Interviewer: What surface does the binder cover, and what are the starting sequences?

Designer: The site is a largely helical patch on a YdcF family protein from Propionibacteriales, mixing hydrophobic and charged side chains, with loops alongside. The structures here are models, so every effect on binding is a prediction too.

Interviewer: For reference, the target is: MLVLGCPADRHGWPSAMQRWRVDLAAAAAGPDTTWVFSGYRGEAETMAADARRRHDVAPGRIVLETTASTTWENVAFGAPPIPAGARVGIVSDPWHASRAVAYWRMQFPERADEVRAVGALAWRHPILGAEAGVYEVVLRLLRRRPVVSRR

The starting binder is: SDDDDEIDTSEEAVEALARFSRSLLAAGQRRLGQLALQIGYQRYVEHGAHEQAERVSRIFRELFPEANQ

Computed backbone of the complex, before any changes:
Amino acid sequence: MLVLGCPADRHGWPSAMQRWRVDLAAAAAGPDTTWVFSGYRGEAETMAADARRRHDVAPGRIVLETTASTTWENVAFGAPPIPAGARVGIVSDPWHASRAVAYWRMQFPERADEVRAVGALAWRHPILGAEAGVYEVVLRLLRRRPVVSRR
Amino acid sequence: SDDDDEIDTSEEAVEALARFSRSLLAAGQRRLGQLALQIGYQRYVEHGAHEQAERVSRIFRELFPEANQ
């Protein structure tokens, strides 16, 4: 799985959004699942620590990608650690995960059938889902006319 | 990515953000209206667009005066 990063809280603890993404990943994970956490400024590390503490994820199942600062980079840097032919779940809120799947298919067209969005539990977390939706709309309102509106 | 690397600094973008915040407020979603402007402010600051960030901050104070303490 590729778990997309977002900011920790102001004290450096796992934020509500980070904890939600880790919960989504845990619900989708099997015993042999490798967890790629991707995000800079400690985002990957904070989510990985949360997965270890709350879901007992073995350290040997965790790969950290600590430099990506955009969703495009999360995909570009997070995909190489995952072997070709693996089934890949991209974990975030549903809107963000769908956008990242589109980016995966643009960057790795030969692996386009390996990927799916993992974020179909938004109805269980309506407040976080609404906040994630607002974030996506604002991003789109403030983005220059996209060269790649791969949706 | 290319979408994340460029921010729209036009007056139209700031006005679209303001309209979105007002529509959330009109729908009874005051917290989400505040959040929209906070996100927009953060995005402009992160991209060095401080003039636009200040305009967003001014709109926030107009729409949510009690939230400024």
């Amino acid at each position: 799985m590729l778990v997309l990063g977002c900011p920790a809280d102001r004290h450096g603890w796992p934020s509500a959004m980070q904890r939600w993404r880790v919960d989504l990943a845990a619900a989708a994970a099997g015993p042999d699942t490798t967890w790629v956490f991707s995000g800079y400024r400690g985002e990957a590390e904070t989510m990985a620590a949360d997965a270890r503490r709350r879901h007992d994820v073995a350290p040997g199942r965790i790969v950290l990608e600590t430099t990506a600062s955009t969703t495009w980079e999360n995909v570009a840097f997070g995909a190489p650690p995952i072997p070709a032919g693996a089934r890949v779940g991209i974990v975030s809120d549903p809107w963000h995960a769908s956008r990242a799947v589109a980016y995966w298919r643009m960057q790795f067209p030969e692996r386009a059938d390996e990927v799916r969005a993992v974020g179909a539990l938004a109805w269980r977390h309506p407040i976080l889902g609404a906040e994630a939706g607002v974030y996506e709309v604002v991003l789109r309102l403030l983005r220059r006319r996209p060269v790649v509106s791969r949706r | 990515s290319d979408d994340d690397d460029e921010i729209d600094t036009s007056e139209e973008a700031v006005e679209a953000l303001a309209r979105f915040s007002r529509s959330l407020l009109a729908a009874g979603q005051r917290r989400l209206g505040q959040l929209a402007l906070q996100i927009g402010y953060q995005r402009y600051v992160e991209h060095g667009a401080h003039e636009q960030a200040e305009r967003v901050s001014r709109i926030f104070r107009e729409l949510f005066p009690e939230a400024n303490q």

Each round edits the template, the best design so far. What comes of D to N at position 3, I to V at position 7 and N to A at position 68?

Designer: Binding is expected to stay about the same, so the start remains the template. These are all loop positions, and neither version has a reliable placement on the target.

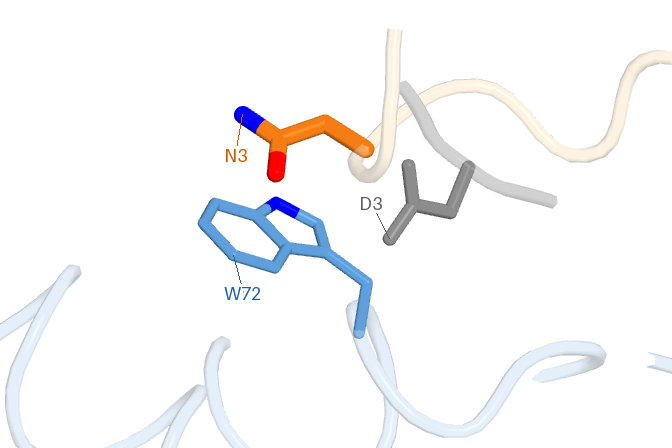
D to N at position 3 near target W72, with the old side chain gray, the new one orange and target residues blue. In every panel, a dashed line is a polar contact in that particular model; some don't hold up in repeat predictions, and the text doesn't count them.

Interviewer: And D to V at position 4, I to Q at position 7 and R to L at position 43?

Designer: These are expected to hurt. Two loop residues change and helix 2 loses a charge, but without a dependable pose, contacts cannot explain the decline.

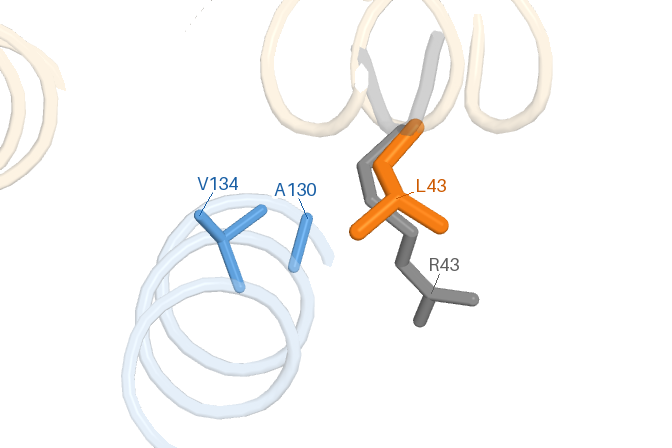
R to L at position 43, with target A130 and V134.

Interviewer: What about I to M at position 7, L to K at position 17 and R to Y at position 43?

Designer: The set is expected to hurt. Lysine puts a charge in place of a hydrophobic side chain on helix 1, though the placement remains too uncertain to blame it.

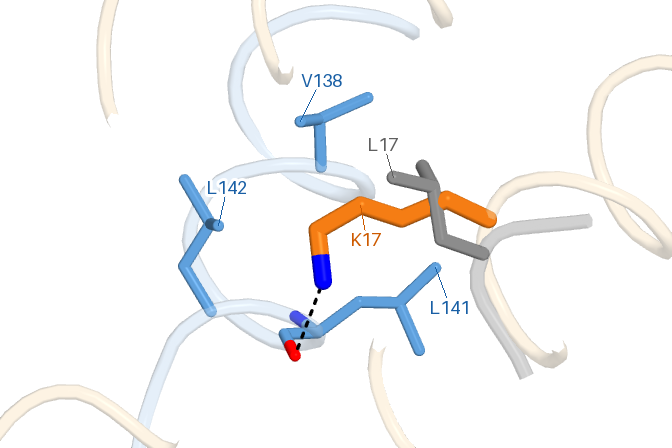
L to K at position 17, with target V138, L141 and L142.

Interviewer: Next come S to A at position 1, D to N at position 4, A to F at position 13 and F to S at position 20.

Designer: They too are expected to hurt, leaving the template unchanged. Helix 1 gains an aromatic ring at one position and loses one at another, with no trustworthy contacts to interpret.

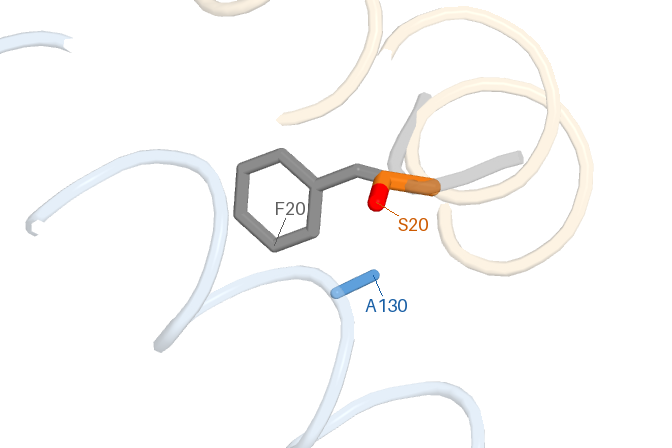
F to S at position 20, with target A130.

Interviewer: How about Q to E at position 38, R to V at position 43 and N to A at position 68?

Designer: This combination is expected to help, and it becomes the template. A credible pose emerges, with V43 on helix 2 resting against target L142, while E38 and A68 make no consistent contact. A small hydrophobic side chain plausibly suits that leucine better than arginine does, but no variant isolates it.

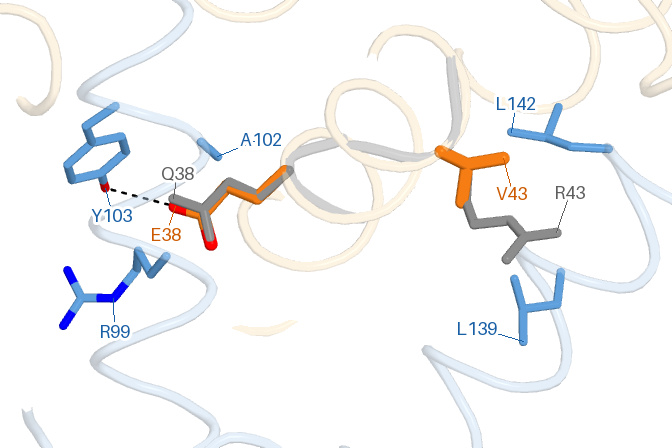
R to V at position 43 and Q to E at position 38, with target R99, Y103, L139 and L142.

Interviewer: Then L to I at position 24, Q to D at position 34 and L to Y at position 35?

Designer: They are expected to hurt and are dropped. In the template, L24 grazes target V134, Q34 has no lasting partner, and L35 sits against target E131 and V134. The pose becomes uncertain again, perhaps because tyrosine crowds the leucine's space.

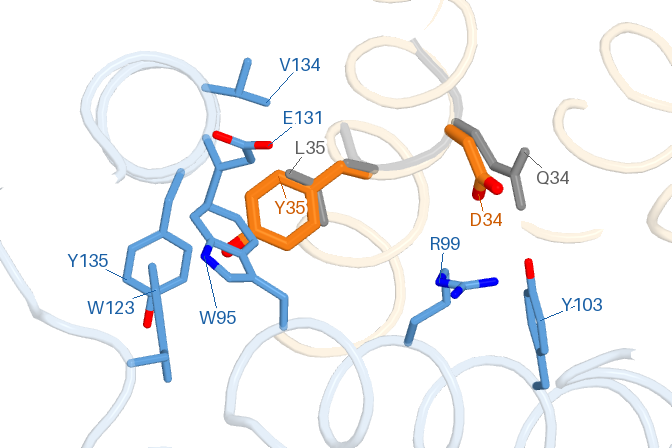
L to Y at position 35 and Q to D at position 34, with target residues including W95, E131, V134 and Y135.

Interviewer: What follows from D to E at position 5, I to V at position 7, R to Y at position 31 and S to D at position 57?

Designer: Together they are expected to help greatly, and all enter the template. On helix 2, R31 forms a salt bridge with target E131, whereas Y31 lies against target A16, R19 and E131 and hydrogen-bonds to the backbone of target W20. The pose shifts, letting binder D8 pair with target R143 and binder L35 reach target A16. V7 only brushes the target, and E5 and D57 have no steady contact, so tyrosine is the likeliest contributor, though untested alone.

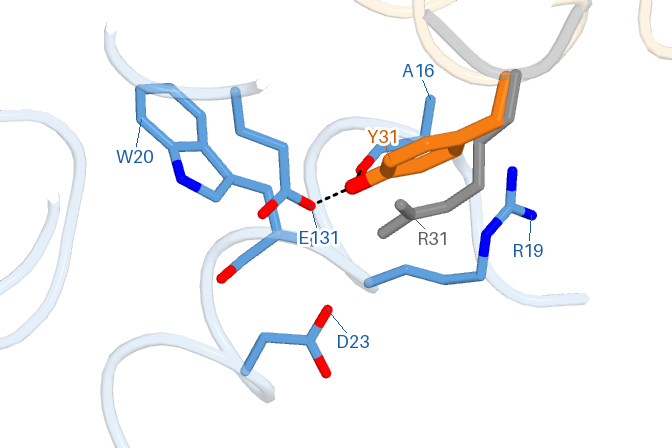
R to Y at position 31, with target A16, R19, W20, D23 and E131.

Interviewer: Take F to Y at position 20, Y to R at position 31, V to R at position 43 and E to D at position 46.

Designer: These are expected to hurt badly, so the template stays. F20 covers target V134, V137, V138 and L141, and Y20 loses V134 as the pose moves. R31 finds no stable partner, and R43 trades target L142 and R144 for L139. D46 loses the glutamate's salt bridges to target R99 and R144, probably because it is shorter.

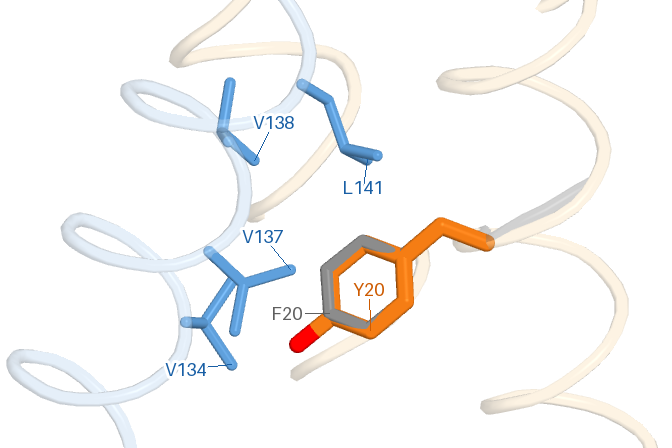
F to Y at position 20, with target V134, V137, V138 and L141.

Interviewer: And L to F at position 32, L to F at position 35 and I to L at position 39?

Designer: Although all stay hydrophobic, they are expected to hurt a lot and are not kept. F32 loses target E131, F35 exchanges target M17 for V134, and L39 gives up target W20 and Y135's neighbor on the helix face, V138. Binder E38 also loses the hydrogen bonds it makes in the template to the backbone of target A16 and M17. This stretch of helix 2 seems to need a particular shape.

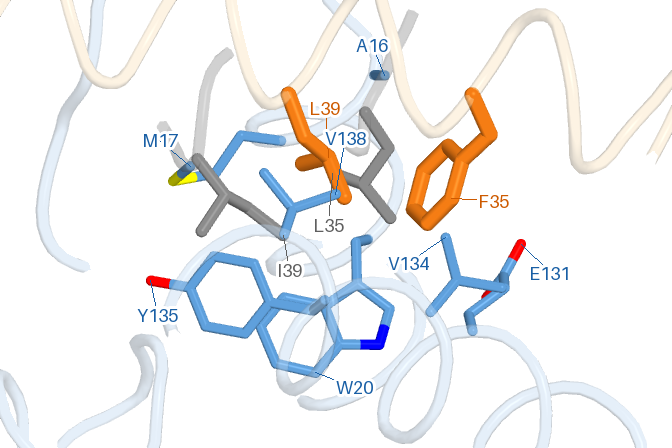
L to F at position 35 and I to L at position 39, with target residues including M17, W20, V134 and V138.

Interviewer: What of V to I at position 7, Y to S at position 31, E to D at position 46 and H to Y at position 50?

Designer: This set is expected to hurt severely and is left behind. S31 keeps none of the tyrosine's contacts, and D46 again lacks the salt bridges. I7 touches the target only lightly, Y50 makes no steady contact, and the shifted pose separates binder D8 from target R143.

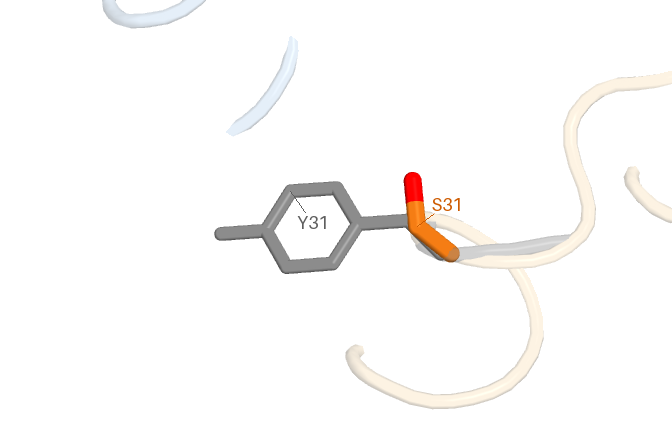
Y to S at position 31, with no target residue near enough to draw.

Interviewer: Now D to I at position 8, A to Q at position 13 and Y to F at position 31?

Designer: They are expected to hurt sharply, so the template holds. I8 keeps the loop's backbone hydrogen bond to target L142 but cannot form the salt bridge with target R143. Q13, like alanine, only skims the target. F31 retains just target E131 and loses the hydrogen bond, suggesting that tyrosine's hydroxyl helps seat the ring.

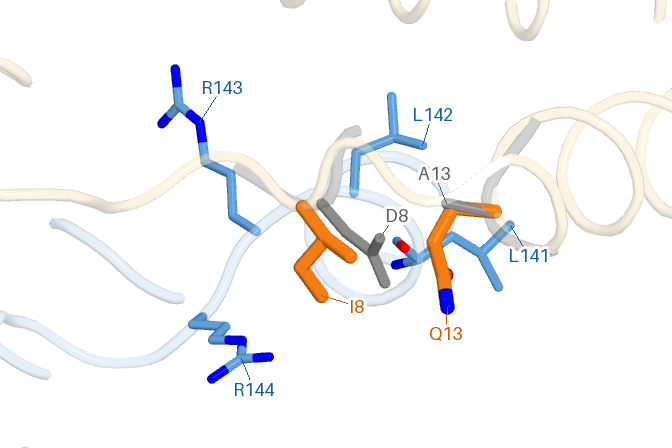
D to I at position 8 and A to Q at position 13, with target L141, L142, R143 and R144.

Interviewer: How do Y to L at position 31, Q to A at position 34 and Q to F at position 69 fare?

Designer: All together they are expected to hurt considerably, and none carries forward. L31 merely grazes target A16, with neither a ring nor a hydroxyl to offer. A34 and F69 lose faint contacts, and binder D8 loses its salt bridge.

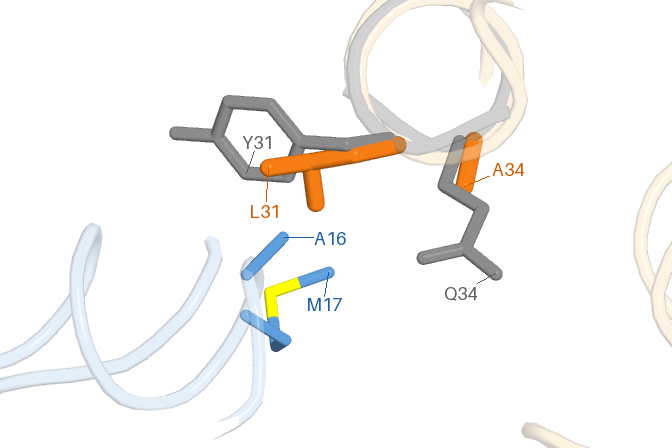
Y to L at position 31 and Q to A at position 34, with target A16 and M17.

Interviewer: Consider G to S at position 40, Q to V at position 42 and A to L at position 68.

Designer: The trio is expected to hurt a great deal and is discarded. Q42 rests on target M17 and hydrogen-bonds to target R21 and D93, while valine keeps only the nonpolar contact. S40 hardly touches the target. L68 gains contacts with target R10 and H11, apparently too little to compensate.

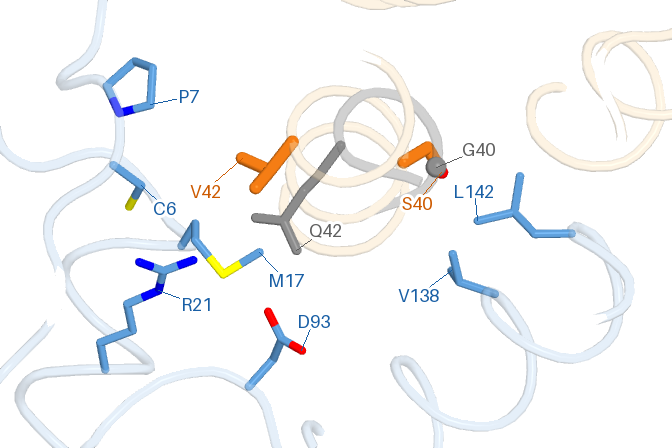
Q to V at position 42 and G to S at position 40, with target residues including M17, R21, D93 and V138.

Interviewer: What about V to E at position 7, F to W at position 20 and E to W at position 38?

Designer: These are expected to hurt heavily, and the template stands. No reliable pose remains. Tryptophan may fit poorly on the hydrophobic patch under binder F20, and its side chain cannot accept backbone hydrogen bonds as E38 does, but the cause is unresolved.

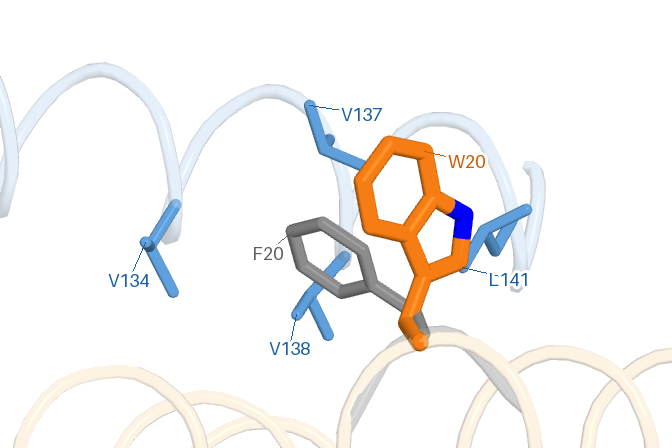
F to W at position 20, with target V134, V137, V138 and L141.

Interviewer: And E to D at position 6, L to I at position 17 and E to Y at position 66?

Designer: They are expected to hurt substantially and are set aside. Residue 17 moves from target V138 to L142 as the pose shifts, and binder D8 parts from target R143. The other two positions have only marginal contacts, so the size of the loss is hard to explain.

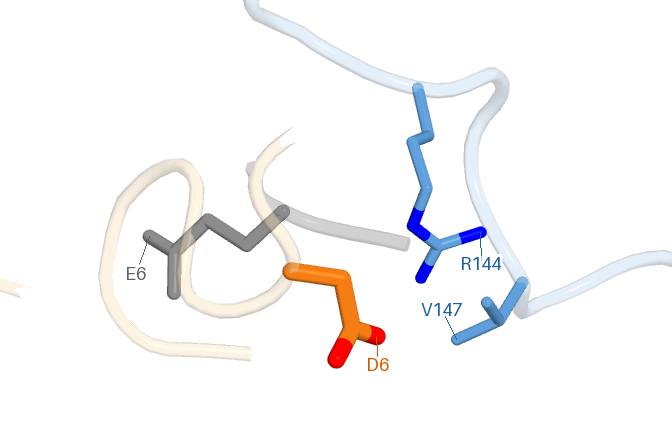
E to D at position 6, with target R144 and V147.

Interviewer: Then E to D at position 6, A to I at position 13 and E to S at position 38?

Designer: This group is expected to hurt markedly, so it is not adopted. D6 stays peripheral, and I13 sits more firmly on target L141 and L142. However, S38 meets target W20 and D93 instead of bonding to the backbone of A16 and M17. The binder shifts and D8 loses its salt bridge, so losing glutamate may remove an anchor.

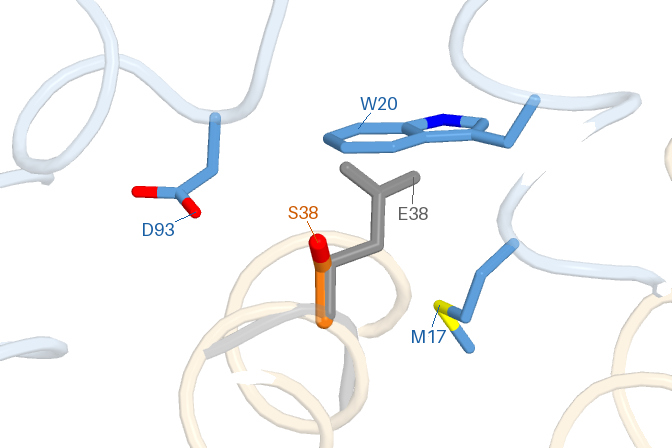
E to S at position 38, with target M17, W20 and D93.

Interviewer: What happens with D to N at position 2, E to P at position 6, V to I at position 7 and Q to N at position 42?

Designer: The edits are expected to hurt strongly, and the template is retained. N42 keeps the amide but loses the hydrogen bonds to target R21 and D93, presumably for lack of reach. P6 gains a backbone hydrogen bond with target R144, yet nearby binder D8 loses target R143. Contacts at positions 2 and 7 are unchanged.

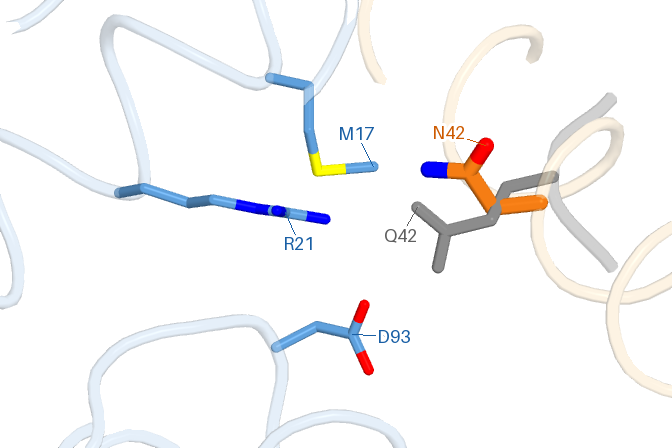
Q to N at position 42, with target M17, R21 and D93.

Interviewer: And Q to E at position 42, Y to R at position 44, H to N at position 47 and R to F at position 61?

Designer: They are expected to hurt badly and are not kept. In the template, Y44 leans on target L142, H47 leans on target R144, and R61 has no regular partner. The variant has no dependable pose. Glutamate at 42 might be repelled by target D93, but that is only an inference.

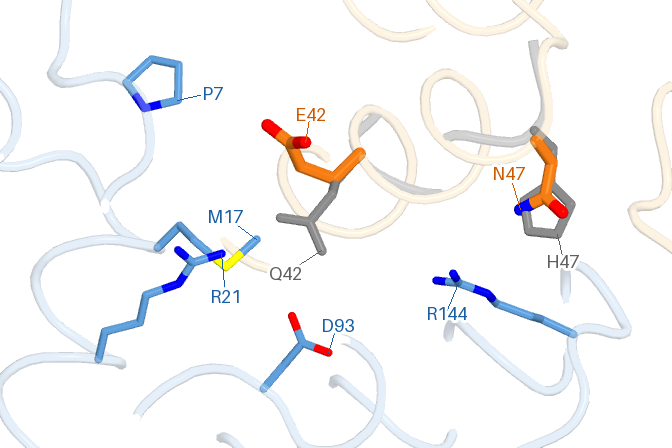
Q to E at position 42 and H to N at position 47, with target residues including R21, D93 and R144.

Interviewer: Which design comes out best overall?

Designer: The template from round seven, which includes the round five edits. It is predicted to bind far better than the start, with a confidently modeled interface. Its sequence is: SDDDEEVDTSEEAVEALARFSRSLLAAGQRYLGQLALEIGYQVYVEHGAHEQAERVDRIFRELFPEAAQ

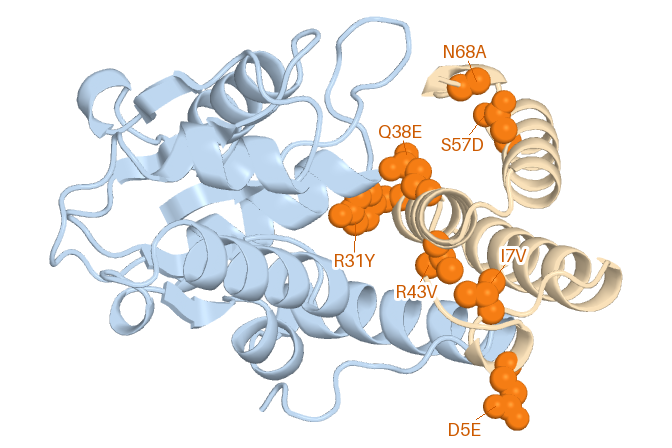
The final complex, with the target pale blue, the binder pale orange and side chains that differ from the start as orange spheres.

Interviewer: So what does this target want from a binder?

Designer: The predictions favor a closely fitted hydrophobic core. Binder L17 and F20 cover the patch around target V138, while L32, L35 and I39 run across target V134, M17 and W20. Binder V43 and Y44 meet target L142, and H47 rests on target R144.

Around that core, they favor precisely placed polar groups: tyrosine at 31 and glutamate at 38 for the target's backbone, glutamine at 42 for target R21 and D93, and acids at 8 and 46 for the target's arginines. Because edits come in groups, each preference is an inference. The models argue against enlarging side chains at 20, 32 and 35, shortening them at 38, 42 and 46, or replacing the tyrosine at 31.